# Nanobody variants against a Janthinobacterium DRBM domain-containing protein

Target sequence: MSSSNYKYRSLQIEVSLSSYGRGWLAEYSIGGGPFQRCDGRPHRNQELAMNEGKSAAQARVDSMLALTPPLSV

Starting nanobody (VHH) sequence: QVQLVESGGGLVQAGGSLRLSCAASGSIYGLLFTGWYRQAPGKERELVAAIYVDGITNYADSVKGRFTISRDNAKNTVYLQMNSLKPEDTAVYYCNFIRIDRRTRSIDLYDYWGKGTPVTVSS

The target was a DRBM domain-containing protein from an unclassified Janthinobacterium. Its site comprised a helix bearing R60, M64, L65 and L67, the following loop (T68 to S72), the strand residues L11 and I30, and loops at R9 to S10 and G31 to R37. Both chains are numbered sequentially, without an antibody numbering scheme.

Nothing was measured in the laboratory: all structures and outcomes were computed. Each variant changed the nanobody and was compared with the parent sequence, the best design up to that point.

## CDR2 and CDR3 along the target helix and loops

V53M+N58S changed two CDR2 residues. V53 lay against target M64 and L67, and N58 hydrogen-bonded to the backbone of target F35. Predicted affinity was essentially unchanged, and the parent sequence was kept. M53 covered the same hydrophobic pair, while S58 only grazed target P34 to Q36, suggesting that the backbone hydrogen bond was dispensable in this setting.

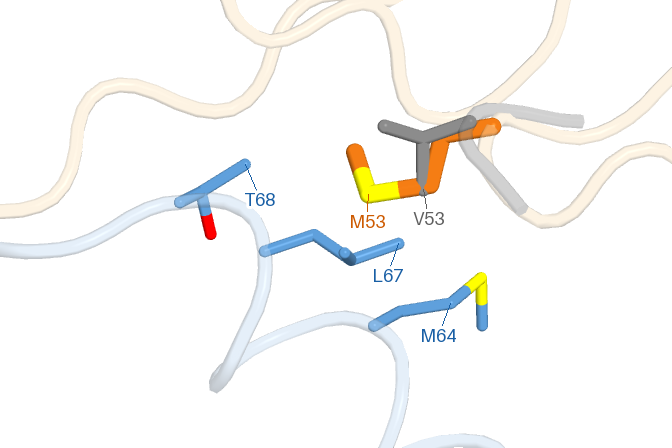
V53M beside target M64, L67 and T68, with the old side chain gray, the new one orange and target residues blue. Only one of the repeated predictions is pictured each time, with dashes for its possible hydrogen bonds; a bond that most other predictions lack is treated as absent in the text.

I100Q replaced a CDR3 isoleucine that rested on target T68. The variant was predicted to bind more weakly and was dropped. Its placement was too uncertain to assign contacts, but a flexible amide may be a poor substitute for a branched hydrocarbon against threonine's methyl group.

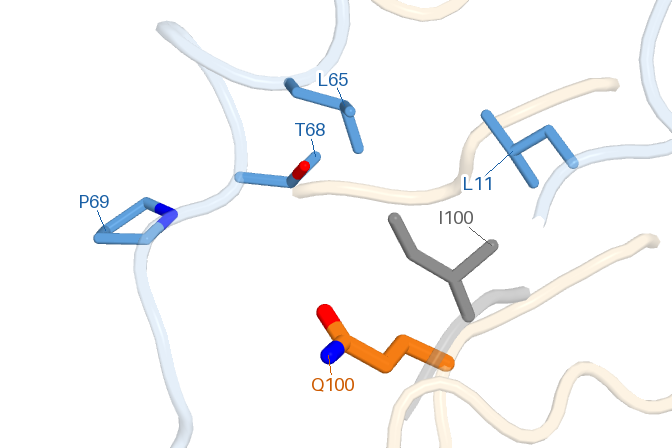
I100Q laid onto the parent's pose, with target L11, L65, T68 and P69.

In I56Y+N58S, the CDR2 isoleucine lying along target R60 became aromatic, and N58 again gave up the amide that bonded to target F35. The variant ranked level with the parent sequence, which remained in place. No reliable pose emerged, so it was unclear whether tyrosine took over the contact with R60.

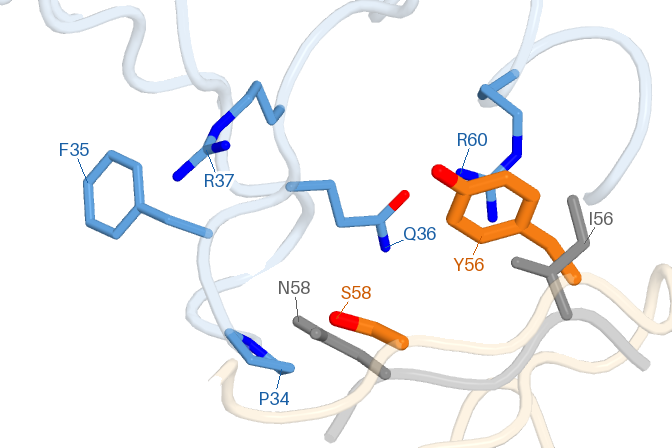
I56Y+N58S with target P34 to R37 and R60.

## CDR1 and the surface around target M64

G30Y+L32F enlarged two CDR1 residues: G30 had scarcely reached target T68, and L32 touched target M64. The pair was predicted to strengthen binding and entered the parent sequence. Y30 lay on target T68 and P69, F32 reached target L11 and I30 as well as M64, and nanobody N58 gained a hydrogen bond to target Q36. Added nonpolar burial was a plausible cause, although this variant could not separate the two rings.

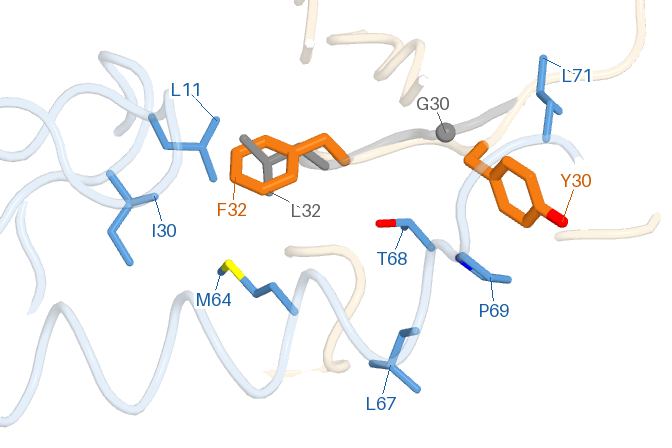
G30Y+L32F with target L11, I30, M64, T68 and P69.

D54T+I107D removed a charge from CDR2 and added one to CDR3. D54 had formed a salt bridge with target R60 and touched M64, while I107 sat against target S10 and L65. Predicted affinity fell sharply, and the variant was rejected. No dependable pose was obtained. Losing the ion pair or placing a carboxylate beside a leucine could each have been costly.

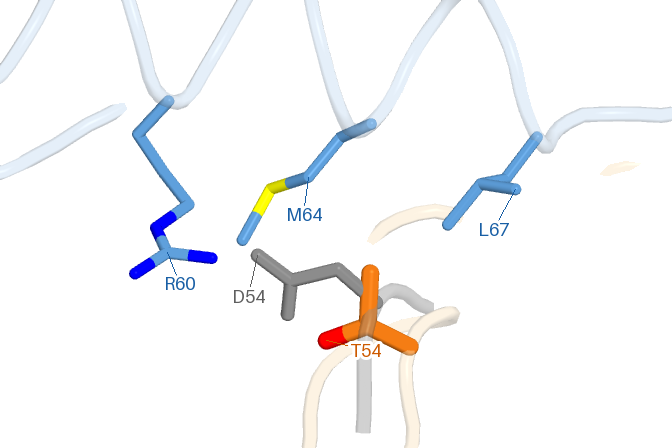
D54T with target R60, M64 and L67.

Y30G+V53I took the tyrosine off target T68 and P69 and enlarged the valine on target M64 and L67. Computed binding was about the same, so the parent sequence stood. G30 made no lasting contact, and I53 kept the valine's partners. Either the tyrosine added little in this background or isoleucine offset its loss.

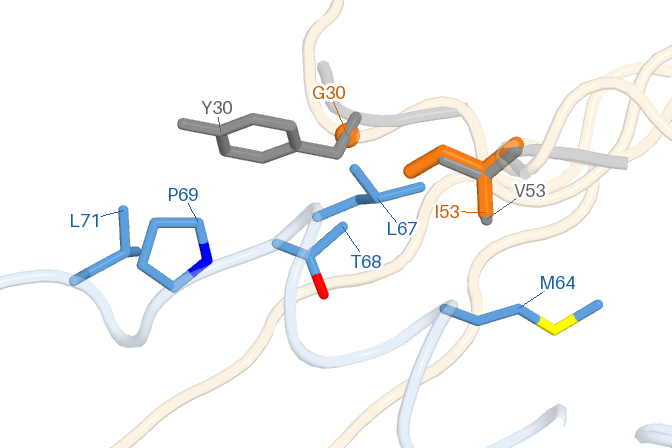
Y30G+V53I with target M64, L67, T68, P69 and L71.

## CDR3 and the edges of the site

R102Y replaced a CDR3 arginine that hydrogen-bonded to the backbone of target L65 and T68 and lay against those residues and P70. Its main chain also bonded to that of target L71, and its charge sat near target R9. The change was computed to be unfavorable and was not kept. The pose was uncertain, but arginine's hydrogen bonds at the helix end probably outweighed any repulsion from R9.

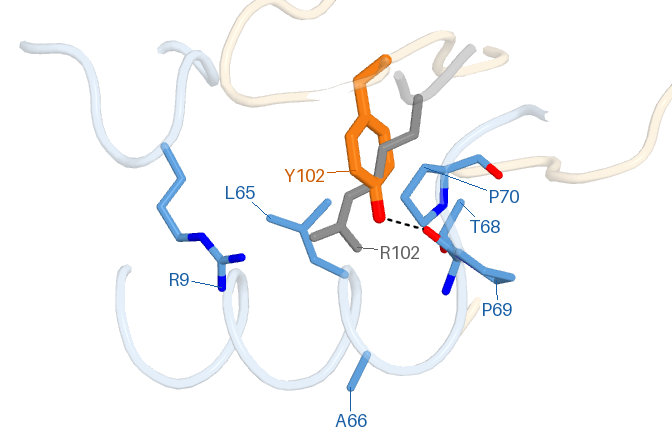
R102Y with target R9, L65, T68 and P70.

I56S put a small polar group in place of the CDR2 isoleucine on target R60. This was predicted to weaken binding, and I56 stayed. No trustworthy contacts could be assigned. Because tyrosine had been tolerated alongside N58S, the position may need enough bulk to cover the arginine's aliphatic stem.

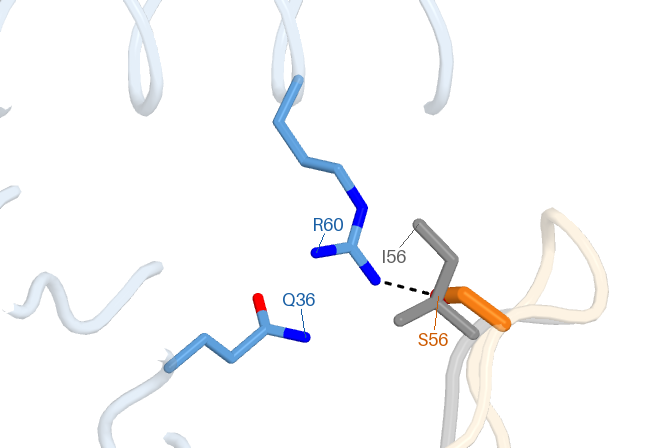
I56S with target Q36 and R60.

I98S+L109T made two CDR3 residues polar. I98 had no persistent target contact, whereas L109 rested on target L11. The variant ranked lower and was discarded, with its pose unresolved. Threonine may have covered L11 poorly, or serine may have loosened the loop's internal support.

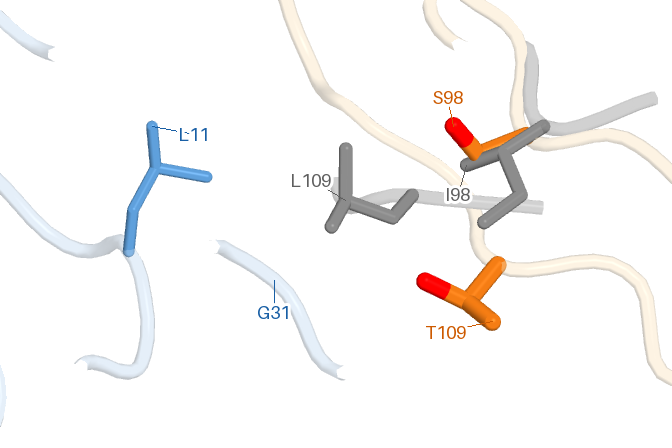
I98S+L109T laid onto the parent's pose, with target L11 and G31.

Y30G+R102G removed both the ring on target T68 and P69 and the arginine side chain bonded to the backbone of target L65 and T68. Predicted affinity fell, and both residues were retained. No reliable model was available. The result agreed with R102Y in suggesting a role for arginine, though the missing tyrosine could have contributed.

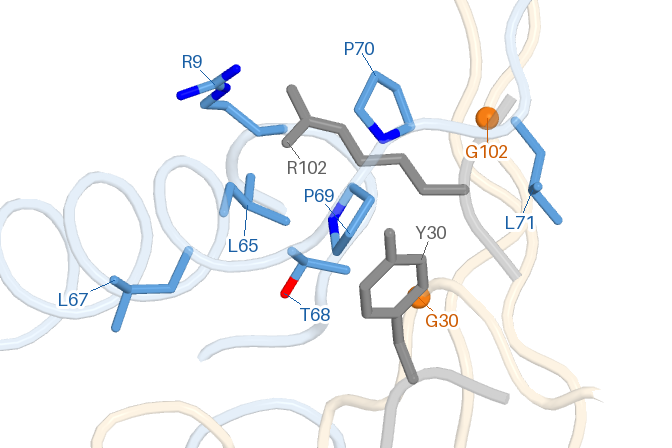
Y30G+R102G with target R9, L65 and T68 to L71.

## CDR1 and CDR2 between the helix and target P34

F32L restored the original leucine where phenylalanine had touched target L11, I30 and M64. The variant was predicted to bind more tightly and became the parent sequence. L32 contacted only M64, so the contacts did not explain the gain. The design now differed from the start only by G30Y, which indicated that tyrosine had supplied the earlier benefit, at least as judged with leucine at 32.

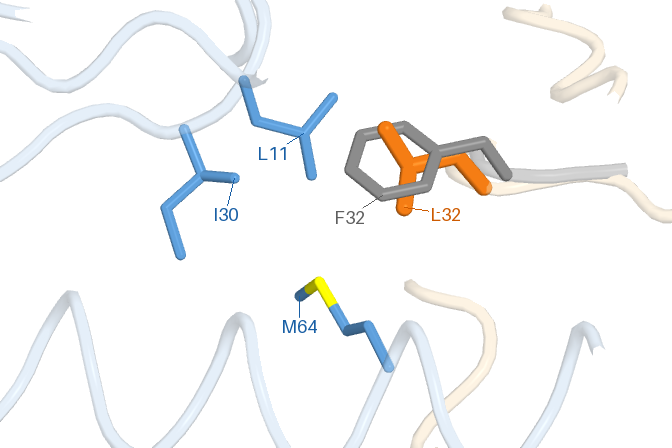
F32L with target L11, I30 and M64.

A50I+V53R enlarged two CDR2 residues, the alanine that just brushed target P34 and the valine on target M64 and L67. Predicted affinity rose, and both changes were carried forward. I50 settled against P34. R53 preserved the hydrophobic contacts and added hydrogen bonds to target T68 and the L67 backbone. Nanobody L32 also reached target L11, and Y52 hydrogen-bonded to target Q36. Arginine's nonpolar stem and polar tip plausibly suited the helix end, but its effect was not separated from that of I50.

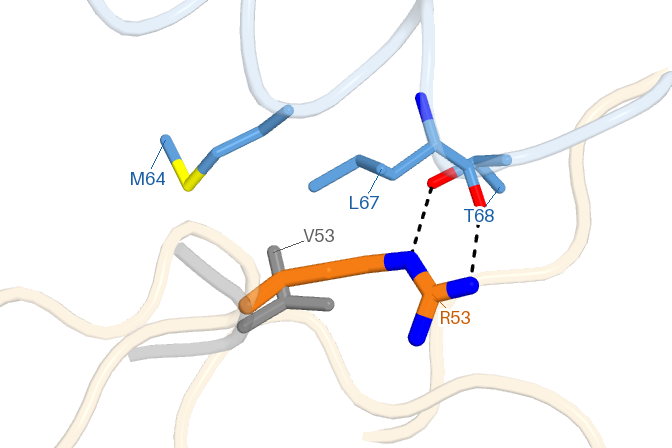
V53R with target M64, L67 and T68.

Y52F+N58V removed two polar groups from CDR2. Y52 had hydrogen-bonded to target Q36 and lain against Q36 and M64, while N58 only skimmed target F35 and Q36. The pair was computed to be unfavorable and was set aside. F52 touched target P34, Q36 and M64, and V58 touched P34 and Q36. The hydrogen bond disappeared, as did contacts of nanobody L32 with target L11 and nanobody D101 with target L71. Two nonpolar replacements may have left Q36 poorly satisfied.

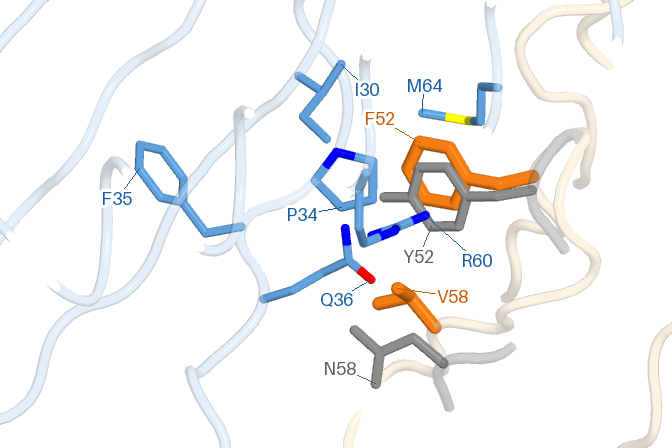
Y52F+N58V with target P34, F35, Q36, R60 and M64.

## CDR2 near target R60 and CDR3 near target L11

D54E+I107L made two conservative changes, lengthening the acid paired with target R60 and reshaping the isoleucine on target S10, L11 and L65. The variant was predicted to bind far more weakly and was rejected. Its pose could not be established. Since charge and hydrophobicity were preserved, at least one position probably depended on exact geometry.

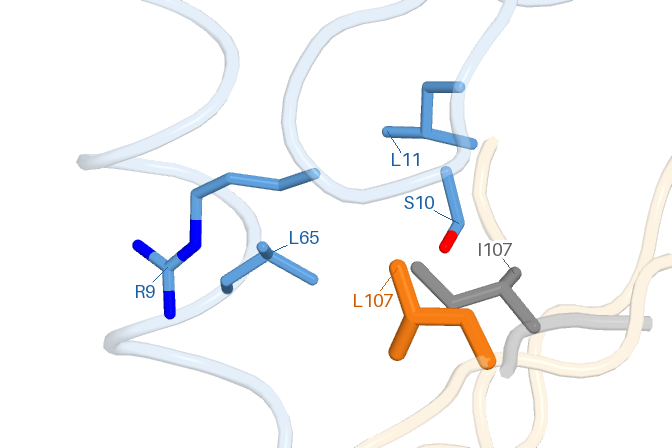
I107L with target R9, S10, L11 and L65.

Y52F+I98V removed the hydroxyl from the tyrosine bonded to target Q36 and trimmed a CDR3 isoleucine that had no stable target contact. This variant ranked higher and was adopted as the parent sequence. F52 lay against target Q36, R60 and M64, while V98 remained off the interface. In the framework, nanobody D61 gained a salt bridge to target R37, although nanobody K64 also approached that positive charge. The D101 contact with target L71 was lost. The tyrosine's hydrogen bond thus appeared dispensable, casting suspicion on N58V in the earlier pairing, but neither change was tested alone.

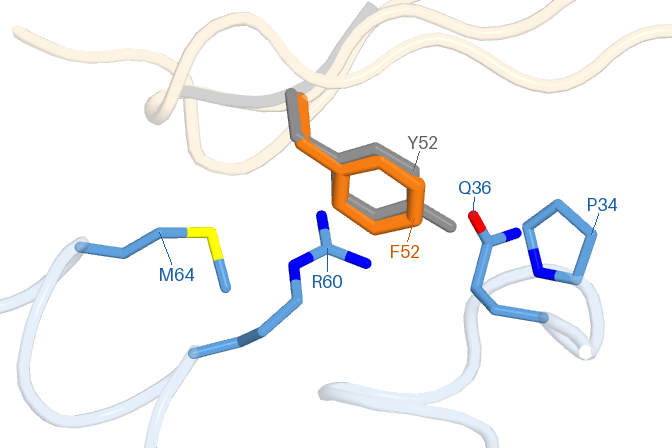
Y52F with target P34, Q36, R60 and M64.

D54S changed only the aspartate that paired with target R60 and touched M64. Predicted affinity dropped steeply, and the aspartate was kept. Although no pose was reliable, this single change showed the importance of position 54 in the predictions. With the threonine and glutamate variants, it suggested a need for a short acidic side chain.

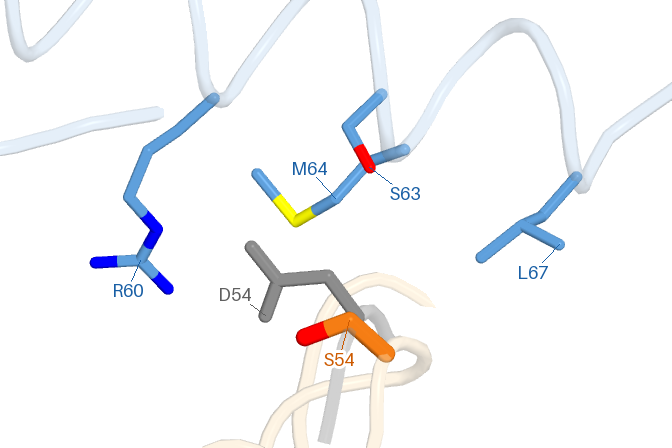
D54S laid onto the parent's pose, with target R60, S63, M64 and L67.

F52Y+L109F returned the hydroxyl to the ring on target Q36, R60 and M64 and enlarged the leucine on target L11 and G31. The pair was predicted to weaken binding greatly and was not adopted. The contacts could not be determined. Tyrosine had been accommodated in earlier parents, so crowding by F109 was the likelier cause, though it was not isolated.

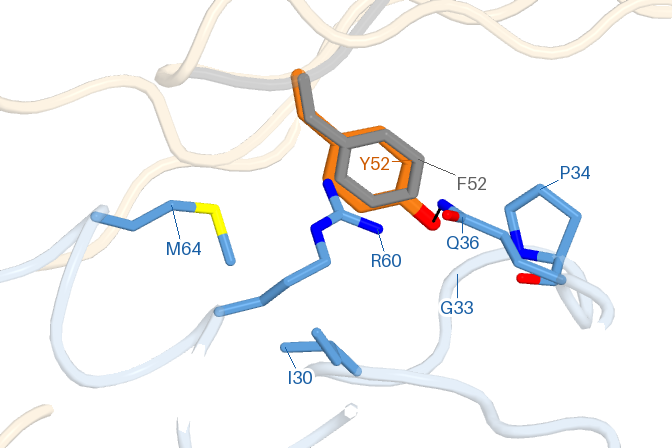
F52Y with target I30, G33, P34, Q36, R60 and M64.

## The interface as a whole

The best design carried G30Y+A50I+Y52F+V53R+I98V. It ranked far above the starting nanobody, and its modelled interface was moderately confident.

Final sequence: QVQLVESGGGLVQAGGSLRLSCAASGSIYYLLFTGWYRQAPGKERELVAIIFRDGITNYADSVKGRFTISRDNAKNTVYLQMNSLKPEDTAVYYCNFVRIDRRTRSIDLYDYWGKGTPVTVSS

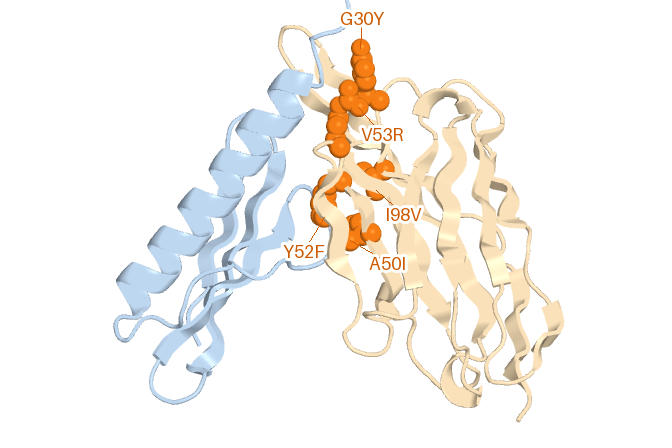
The final complex, with the target pale blue, the nanobody pale orange and side chains that differ from the start as orange spheres.

The predictions favored an aspartate at nanobody position 54 to pair with target R60, flanked by a bulky residue at 56. Around target M64 they favored leucine at 32 and an aromatic ring at 52. At the helix end, the preferred design offered hydrogen bonds from R102 and R53, with Y30 and I100 covering target T68. Aliphatic side chains completed the interface, with I50 on target P34 and I107 and L109 near target L11, although these and R53 were tested only in combinations.

The predictions argued most strongly against replacing D54. They also disfavored small or polar substitutes for I56 and I100, loss of R102 to relieve its nearby like charge, and phenylalanine at 32 despite its extra contacts. Paired changes further cautioned against valine at 58 and against altering the size, shape or polarity of I107 and L109.